# Recognition of a Bacteroidota sorting domain by a helical minibinder

The target is a type A sorting domain-containing protein of the type IX secretion system (T9SS), from Bacteroidota. Domains of this family sit at the C-terminal end of many secreted proteins and direct them through that system. The chain considered here may be one domain of a longer protein.

Target sequence: MPDTEDALNAFLGNGLFLVNLPKYFFDEELQFNLVNVAGERIWQNESVGQPSMIFEMGQIPTGFYILTVSSGKLKRSTLVLSNQGY

The binder is a minibinder of 93 residues whose contacts come from three helices.

Starting binder sequence: ESPFEILMRDAAEKIKELFEMIDDDEVDEEEAERRLEEIFNAILRDLRTYREEGGGEGSEEEEEFLEIMEEGLPQNLEQLRELIRRRRRRRRQ

Modelled complex:
């Protein structure tokens, strides 16, 4: 059933963290967790879901990270690349 | 530090270096996209090899992590390809 347009995806660049949410997260109270490849949590946020969300993010080292977004019963994760300077 | 963590760190450094070369006009967009695709294909190959050879040791958390990586790498590649293409459209001839 998942459509590529209705999937969790994210981009981290230029000090901004852009997150596109699937419809089942709209208007839900969500927990956002960003972890590095070693499993260390480097960022956390709690917000009400919107189709496109923007978070201000400090300097994040270049590398791959896992974003996990959860509501009370649902959890989705996606790969995020940080490329400093973009 | 696991072999997977080393792989991902090395890949991230290659991507960083590639974009620095783009900023310095050392590579054009076609070469940049080719190199980027090479980096991601190598990651994907090595990730699949790691999983096939018993990487993860059967841990549920590690297998979930590897699945997320394998599913997400194509999306990350396309995001970076679009970034490169936008730079081309902004350049003056």
């Amino acid at each position: 059933m998942p459509d590529t347009e209705d999937a969790l995806n994210a981009f981290l660049g230029n000090g901004l963290f852009l997150v596109n949410l699937p419809k089942y997260f709209f208007d839900e109270e969500l927990q956002f967790n960003l972890v590095n490849v070693a499993g260390e949590r480097i960022w956390q946020n709690e917000s009400v879901g919107q189709p496109s969300m923007i978070f201000e993010m400090g300097q994040i080292p270049t590398g791959f990270y896992i974003l996990t977004v959860s509501s009370g019963k649902l959890k989705r994760s996606t790969l995020v690349l940080s490329n400093q300077g973009y | 530090e696991s072999p997977f963590e080393i792989l991902m760190r090395d890949a991230a450094e290659k991507i960083k270096e590639l974009f620095e070369m783009i900023d310095d006009d050392e590579v054009d967009e076609e070469e940049a996209e080719r190199r980027l695709e090479e980096i991601f294909n190598a990651i994907l190959r090595d990730l699949r090899t790691y999983r096939e050879e018993g990487g993860g040791e059967g841990s549920e958390e590690e297998e979930e992590f590897l699945e997320i990586m394998e599913e997400g790498l194509p999306q990350n590649l396309e995001q970076l390809r679009e970034l490169i293409r936008r730079r081309r459209r902004r350049r003056r001839q």

The site is a patch of β-strands and their neighbouring loops. Its core is greasy: F64, I66, L79 and L81 of the target lie on strands, with V37 on a loop beside them. Around this core are more polar features, including T62 and Y86 on loops, S77 and T78 on a strand, and strand backbone at A10 and L79 that can accept or donate hydrogen bonds.

In the starting design, helix 1 of the binder lays M8, I15 and F19 across V37, F64, L81 and Y86. Helix 2 adds F40 and I43 against F64. Helix 3 runs F65, I68, M69, L73, N76, Q79 and L80 along the strands from I66 to L81, with Q79 also reaching A10 and F11.

Everything below, structures and effects of mutations alike, is inferred from a model's predictions and not from experiment. Each variant is compared with the parent, meaning the best design up to that point.

## 1. F19→V

The mutation F19→V, in helix 1 of the binder, gives a poorer predicted binder than the starting design. In the parent, F19 packs against Y86 on a target loop. The model no longer places V19 with confidence, so no replacement contact can be described. Valine is much smaller and lacks an aromatic ring, so it probably cannot fill the space between the helix and Y86. The starting design remains the parent, with F19 in place.

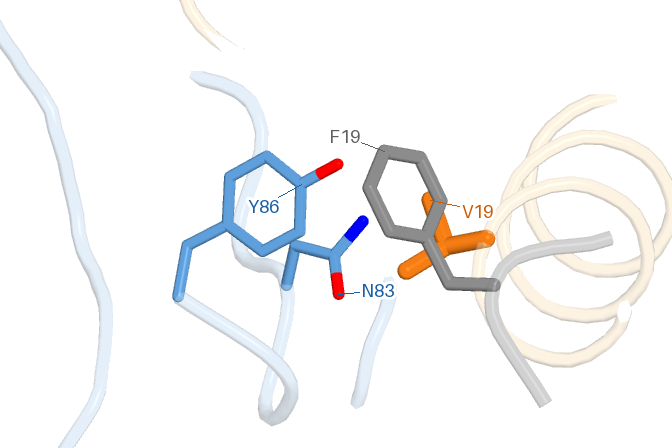
Close-up of F19→V, with the old side chain in gray, the new one in orange, and target residues N83 and Y86 in blue. Throughout, dashed lines are the polar contacts of just the one model drawn; a bond that most other predictions lack is treated as absent in the text.

## 2. I15→Q

With I15→Q, also in helix 1, predicted affinity falls sharply. I15 of the parent sits against F64 and L81, two greasy side chains in the core of the target site. Q15 has no confidently predicted position. The likely reason is polarity: glutamine carries an amide that would have to be buried among hydrophobic neighbours, with no polar partner evident there. I15 is kept, and the parent is still the starting design.

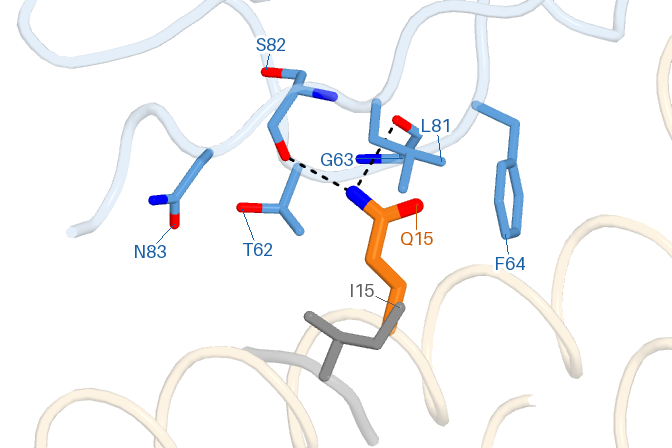
Close-up of I15→Q, with target residues T62, G63, F64, L81, S82 and N83.

## 3. F65→W

The mutation F65→W, in helix 3, is predicted to improve binding by a wide margin. F65 packs on V37 and I66 of the target. W65 keeps both and extends to N36, F64 and Y65, so it spans the loop and the adjoining strand. Elsewhere, N76 of the binder gains contact with L81, while R87 lets go of Y86. The larger aromatic surface of tryptophan plausibly explains the gain, since it covers more of a mostly hydrophobic area. W65 is carried forward, and this variant becomes the parent.

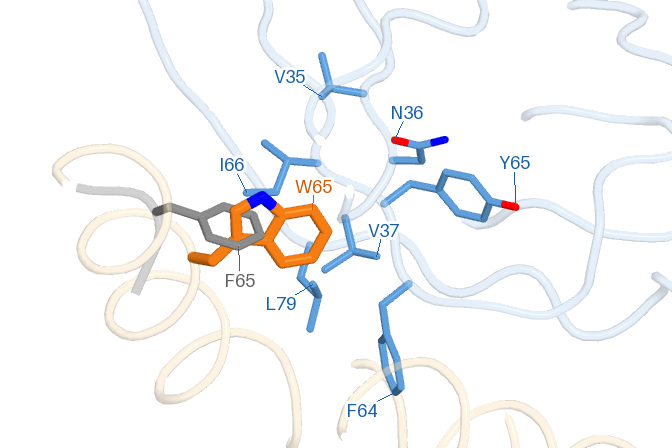
Close-up of F65→W, with target residues V35, N36, V37, F64, Y65, I66 and L79.

## 4. F19→R

Position 19 in helix 1 changes again, now as F19→R, and predicted affinity is essentially unchanged. In the current parent, F19 only brushes N83 of the target. R19 packs on N83 and Q84, and its side chain hydrogen-bonds to the backbone of both. A11 and I15 of the binder also pick up contacts, with F64 and with T62 and N83 respectively. Against this, E5 leaves V37 and A38, and N76 no longer packs on L79. The local gains may simply be offset by these losses. The variant is not adopted, so the parent keeps F19.

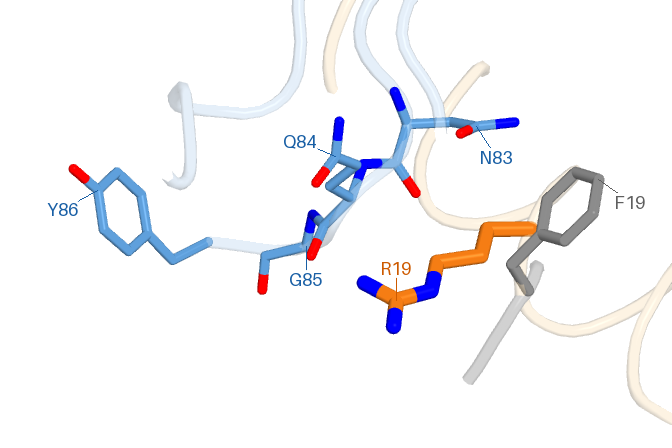
Close-up of F19→R, with target residues N83, Q84, G85 and Y86.

## 5. M69→W

The mutation M69→W, in the middle of helix 3, is predicted to bind far worse. M69 of the parent packs on L79, a strand residue of the target. The model gives no reliable placement for W69. Tryptophan is bulkier and more rigid than methionine, so it may not fit between this helix and the strands in the present arrangement, although the contacts cannot confirm that. The parent keeps M69.

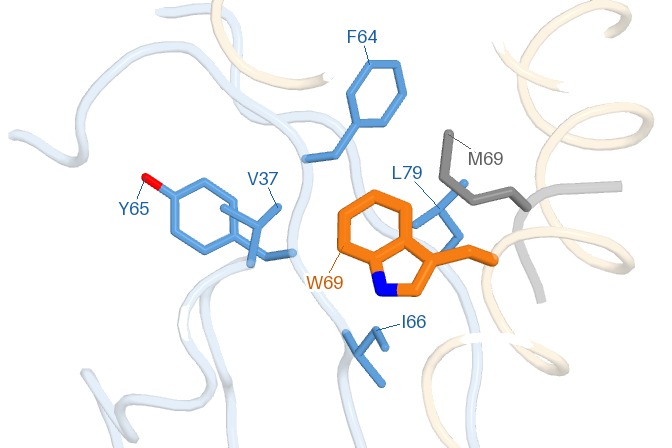
Close-up of M69→W, with target residues V37, F64, Y65, I66 and L79.

## 6. L80→F

With L80→F, towards the end of helix 3, the variant is a poorer predicted binder. L80 packs on L81 of the target. F80 holds that contact and adds one with N83. On contacts alone this looks like a modest gain, so they do not explain the result. L80 stays in the parent.

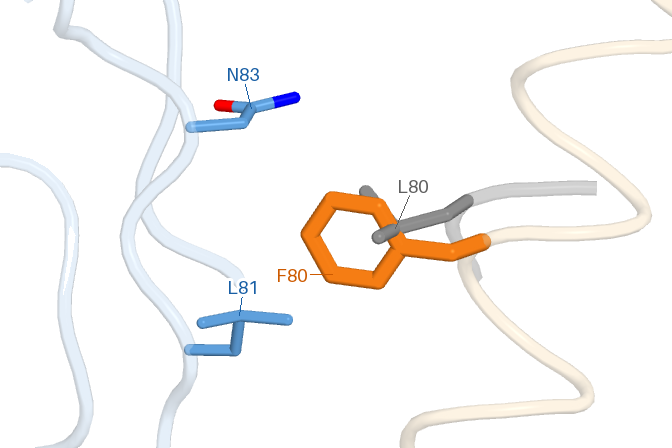
Close-up of L80→F, with target residues L81 and N83.

## 7. K16→H, W65→N and Q79→I

This variant combines K16→H in helix 1 with W65→N and Q79→I in helix 3, and together they impair predicted binding severely. H16 still packs on T62 of the target, as K16 does. N65 retains only I66 out of the broad surface covered by W65. I79 still touches F11 but cannot make the hydrogen bond that the side chain of Q79 offers to the backbone of A10. N76 also loses L79 and L81, while A12 gains F64 and M69 gains V37 and I66. The shrunken hydrophobic contact at position 65 is a plausible contributor, but the mutations are not separated. None is carried forward.

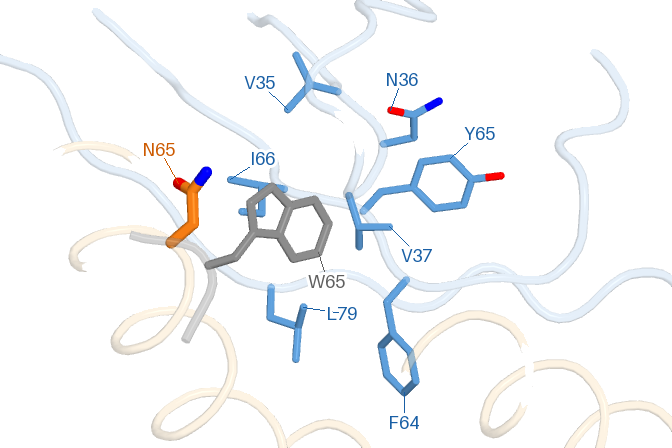
Close-up of W65→N, with target residues V35, N36, V37, F64, Y65, I66 and L79.

## 8. A12→N, K16→R and E63→K

Here A12→N and K16→R, both in helix 1, join E63→K in helix 3, and the set is a better predicted binder than the parent. A12 packs on T62 of the target. N12 instead packs on G63, and its side chain hydrogen-bonds to the backbone of F64. R16 stays against T62 and keeps the positive charge of lysine. Position 63 has no steady contact with the target before or after. The new hydrogen bond may help, yet the benefit cannot be assigned to any one mutation. N12, R16 and K63 are all carried forward alongside W65 in the new parent.

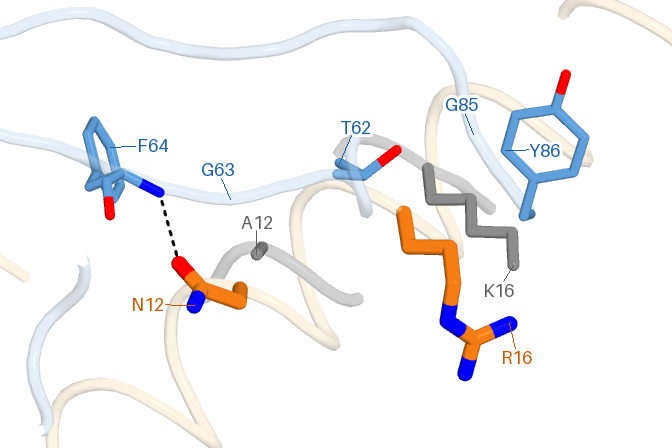
Close-up of A12→N and K16→R, with target residues T62, G63, F64, G85 and Y86.

## 9. M69→K, N76→T and Q79→Y

Three mutations in helix 3, M69→K, N76→T and Q79→Y, come together, and predicted affinity drops heavily. In the parent, M69 packs on F64 and L79. The side chain of N76 hydrogen-bonds to the backbone of L79 and packs on L79 and L81, and that of Q79 hydrogen-bonds to the backbone of A10. None of the three replacements is placed with confidence. Putting a charged lysine beside F64 and L79 is one likely source of trouble, but the variant does not isolate it. The parent is unchanged.

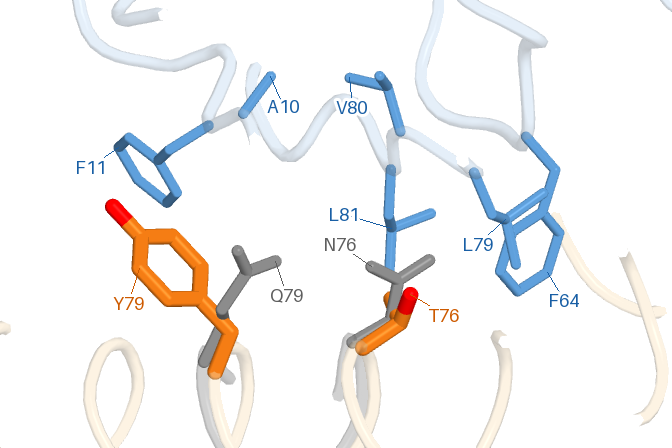
Close-up of Q79→Y and N76→T, with the variant laid onto the earlier design's pose and target residues A10, F11, F64, L79, V80 and L81.

## 10. M8→F, W65→I and N76→Y

The next variant carries M8→F in helix 1 with W65→I and N76→Y in helix 3, and it is predicted to bind far worse. M8 of the parent packs on V37 and F64, W65 covers the stretch from N36 to I66, and N76 bonds and packs at L79. The model offers no dependable position for F8, I65 or Y76. Isoleucine is greasy but has less surface than tryptophan, which may matter here; the shares of the three mutations remain unknown. All three are set aside.

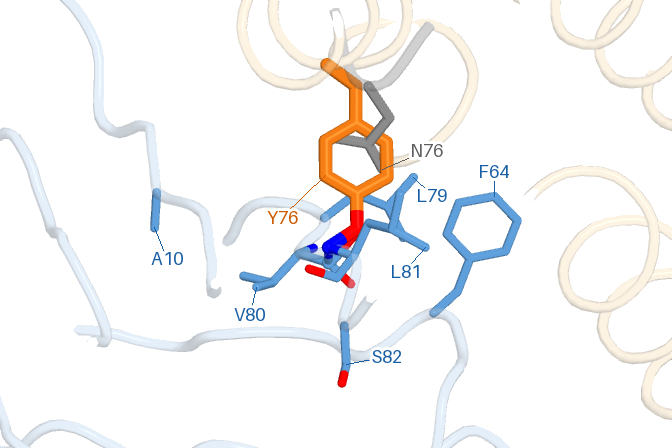
Close-up of N76→Y, with target residues A10, F64, L79, V80, L81 and S82.

## 11. E5→Q, E61→W and I68→V

With E5→Q in helix 1 and E61→W and I68→V in helix 3, the combination is a poorer predicted binder. Q5 grazes V37 and A38 of the target just as E5 does. W61 reaches V37 and G39, where E61 has no steady contact. V68 holds the same neighbours as I68, namely I66, T78 and L79. Away from these positions, N76 no longer packs on L79, and Q79 gives up its hydrogen bond to the backbone of A10. The contacts do not show which mutation is responsible, and the parent stands.

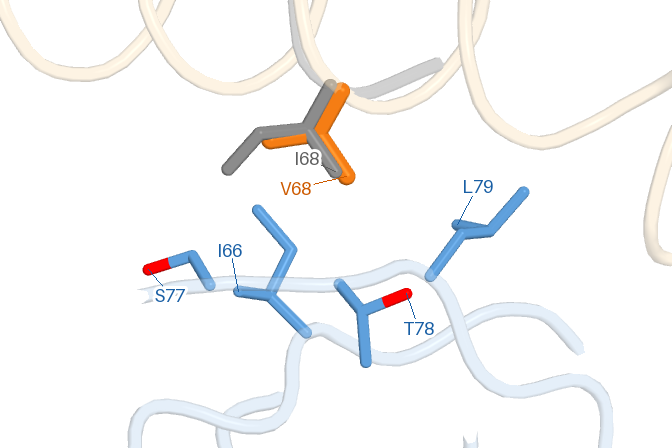
Close-up of I68→V, with target residues I66, S77, T78 and L79.

## 12. E5→M

The single mutation E5→M, near the start of helix 1, leaves predicted affinity about where it was. E5 makes only light contact with V37 and A38 of the target, whereas M5 packs on both more firmly. Exchanging a charged side chain for a greasy one suits these neighbours, but the position is probably too peripheral for that to count for much. E5 is retained.

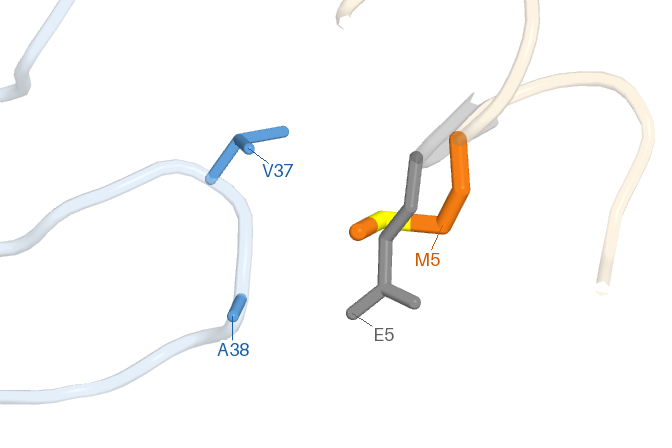
Close-up of E5→M, with target residues V37 and A38.

## 13. M8→L, I68→T and L73→E

M8→L in helix 1 is combined with I68→T and L73→E in helix 3, and predicted binding is badly impaired. The parent has M8 on V37 and F64, I68 on I66, T78 and L79, and L73 on F64 and L79. No replacement side chain has a trustworthy position. A glutamate at 73 would bring negative charge to a hydrophobic part of the target, a probable but unisolated cause. The parent keeps all three original residues.

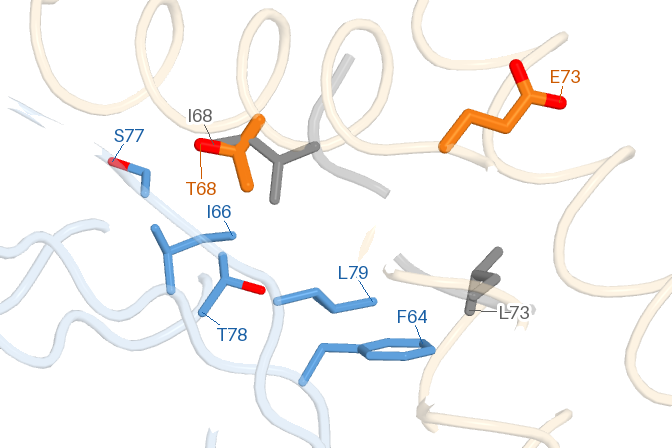
Close-up of I68→T and L73→E, with target residues F64, I66, S77, T78 and L79.

## 14. M8→F, F40→I and N76→K

This variant brings together M8→F in helix 1, F40→I in helix 2 and N76→K in helix 3, and it is a far poorer predicted binder. F8 gains ground, touching Y65 and I66 as well as V37 and F64. I40, however, only skims F64, against which F40 packs. K76 packs on F64, L79 and L81 but lacks the hydrogen bond of N76 to the backbone of L79. The whole pose shifts: N12 gains F64 and W65 gains V35, while F4 leaves V37, R16 leaves T62 and I43 leaves F64. Weaker support from helix 2 around F64 may contribute, though the mutations are not resolved. None is adopted.

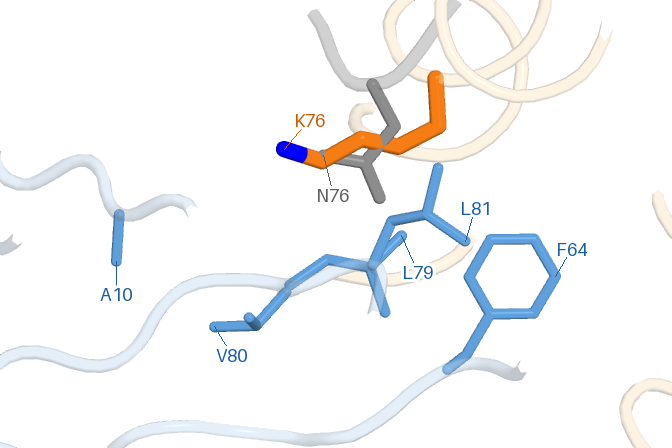
Close-up of N76→K, with target residues A10, F64, L79, V80 and L81.

## 15. F40→L, N76→H and L80→N

F40→L in helix 2, with N76→H and L80→N in helix 3, leaves predicted affinity much the same. L40 still packs on F64 of the target. H76 keeps the side-chain hydrogen bond to the backbone of L79 and packs on L79, V80 and L81. N80 loses steady contact with the target, where L80 packs on L81. R86 gains F11, F4 loses V37, and Q79 loses its bond to A10. Retaining the contacts at positions 40 and 76 may be what makes the set tolerable. The parent is not replaced.

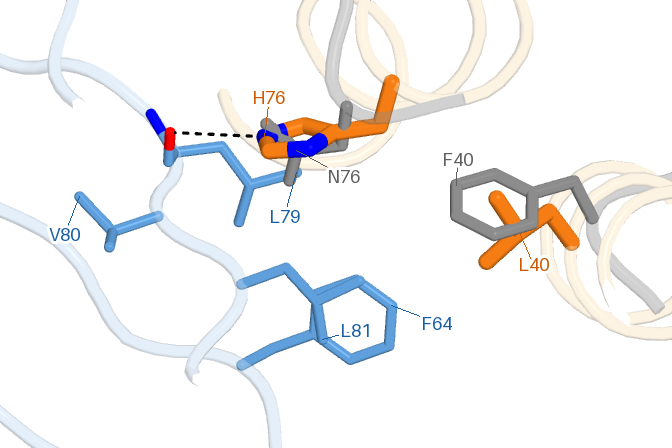
Close-up of N76→H and F40→L, with target residues F64, L79, V80 and L81.

## 16. M69→W

M69→W returns in helix 3, now on a parent that also contains N12, R16 and K63, and it is a better predicted binder. M69 packs on F64 and L79 of the target; W69 keeps both and adds V37. A11 gains F64, W65 gains V35, and the side chain of R16 now hydrogen-bonds to the backbone of T62. In exchange, F4 leaves V37, M8 leaves F64 and W65 leaves N36. The wide aromatic surface suits these greasy neighbours once it is accommodated. Why this parent accepts it when the earlier one does not is not settled by the contacts. W69 is carried forward into the new parent.

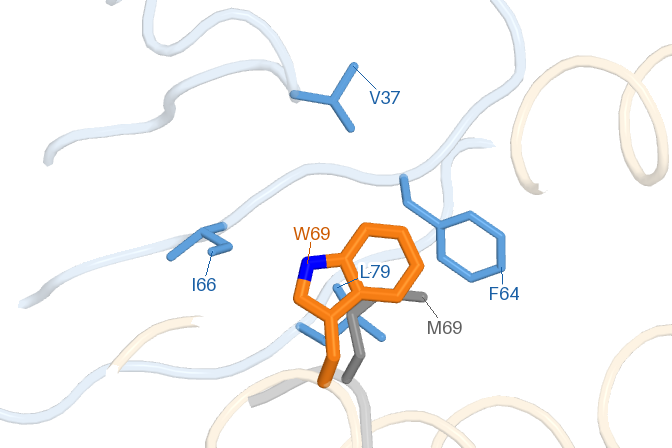
Close-up of M69→W, with target residues V37, F64, I66 and L79.

## 17. D46→N

The mutation D46→N, in helix 2, makes no appreciable difference to predicted affinity. Neither D46 nor N46 has steady contact with the target. The change removes a negative charge, and its distance from the interface probably explains the small effect. D46 stays.

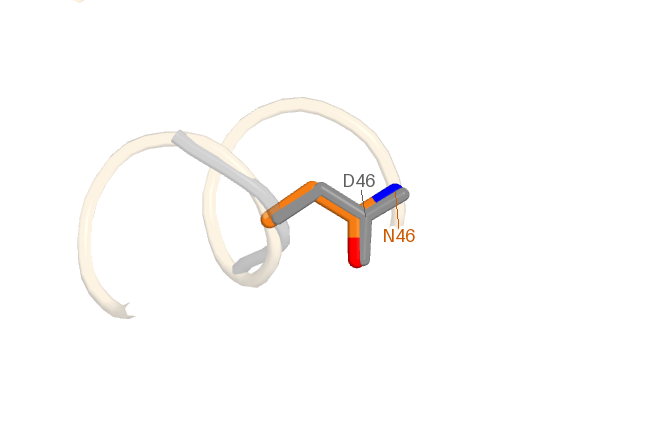
Close-up of D46→N, where no target residue is close enough to be drawn.

## The best design

The best design is the variant with W69, which also carries N12, R16, K63 and W65. It is a far better predicted binder than the starting design, and the model is confident of its interface.

Final binder sequence: ESPFEILMRDANEKIRELFEMIDDDEVDEEEAERRLEEIFNAILRDLRTYREEGGGEGSEEEKEWLEIWEEGLPQNLEQLRELIRRRRRRRRQ

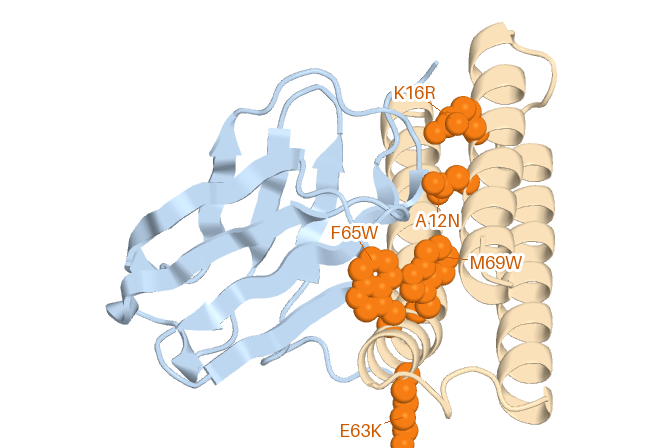
The whole final complex, with the target in pale blue, the binder in pale orange, and the side chains that differ from the start as orange spheres.

## What this target wants from a binder

The predictions favor a broad hydrophobic face set against V37, F64, I66, L79 and L81 of the target. Position 65 of the binder has the clearest preference: tryptophan far surpasses phenylalanine in a direct comparison, and the variants with asparagine or isoleucine there fare badly, though always with other mutations. Position 69 also favors tryptophan, but only in the later parent, so its value depends on context. Lysine there appears only in a poor combination.

Position 15 calls for a greasy side chain, since glutamine alone is very costly. At position 40, leucine appears tolerable in place of phenylalanine, while isoleucine occurs only in a failing set. M8, I68 and L73 are best left hydrophobic, with less certainty, because their mutations were never tested alone.

Polar side chains earn a place where they meet target backbone. N76 bonds at L79, and histidine, which preserves that bond, belongs to a tolerated set; threonine, tyrosine and lysine all occur in poor ones. Q79 bonds at A10, though one tolerated set loses that bond. N12 and R16 meet the backbone of F64 and T62, and they arrived together in an improved variant.

The rim is more forgiving. Position 19 accepts phenylalanine or arginine but not valine, which suggests that reach matters there. Methionine at position 5 changes little. At position 80, phenylalanine is unfavorable even though it adds contact, a reminder that more contact does not always mean better predicted binding. The main thing to avoid is placing polar or charged side chains against the greasy core without a partner for them.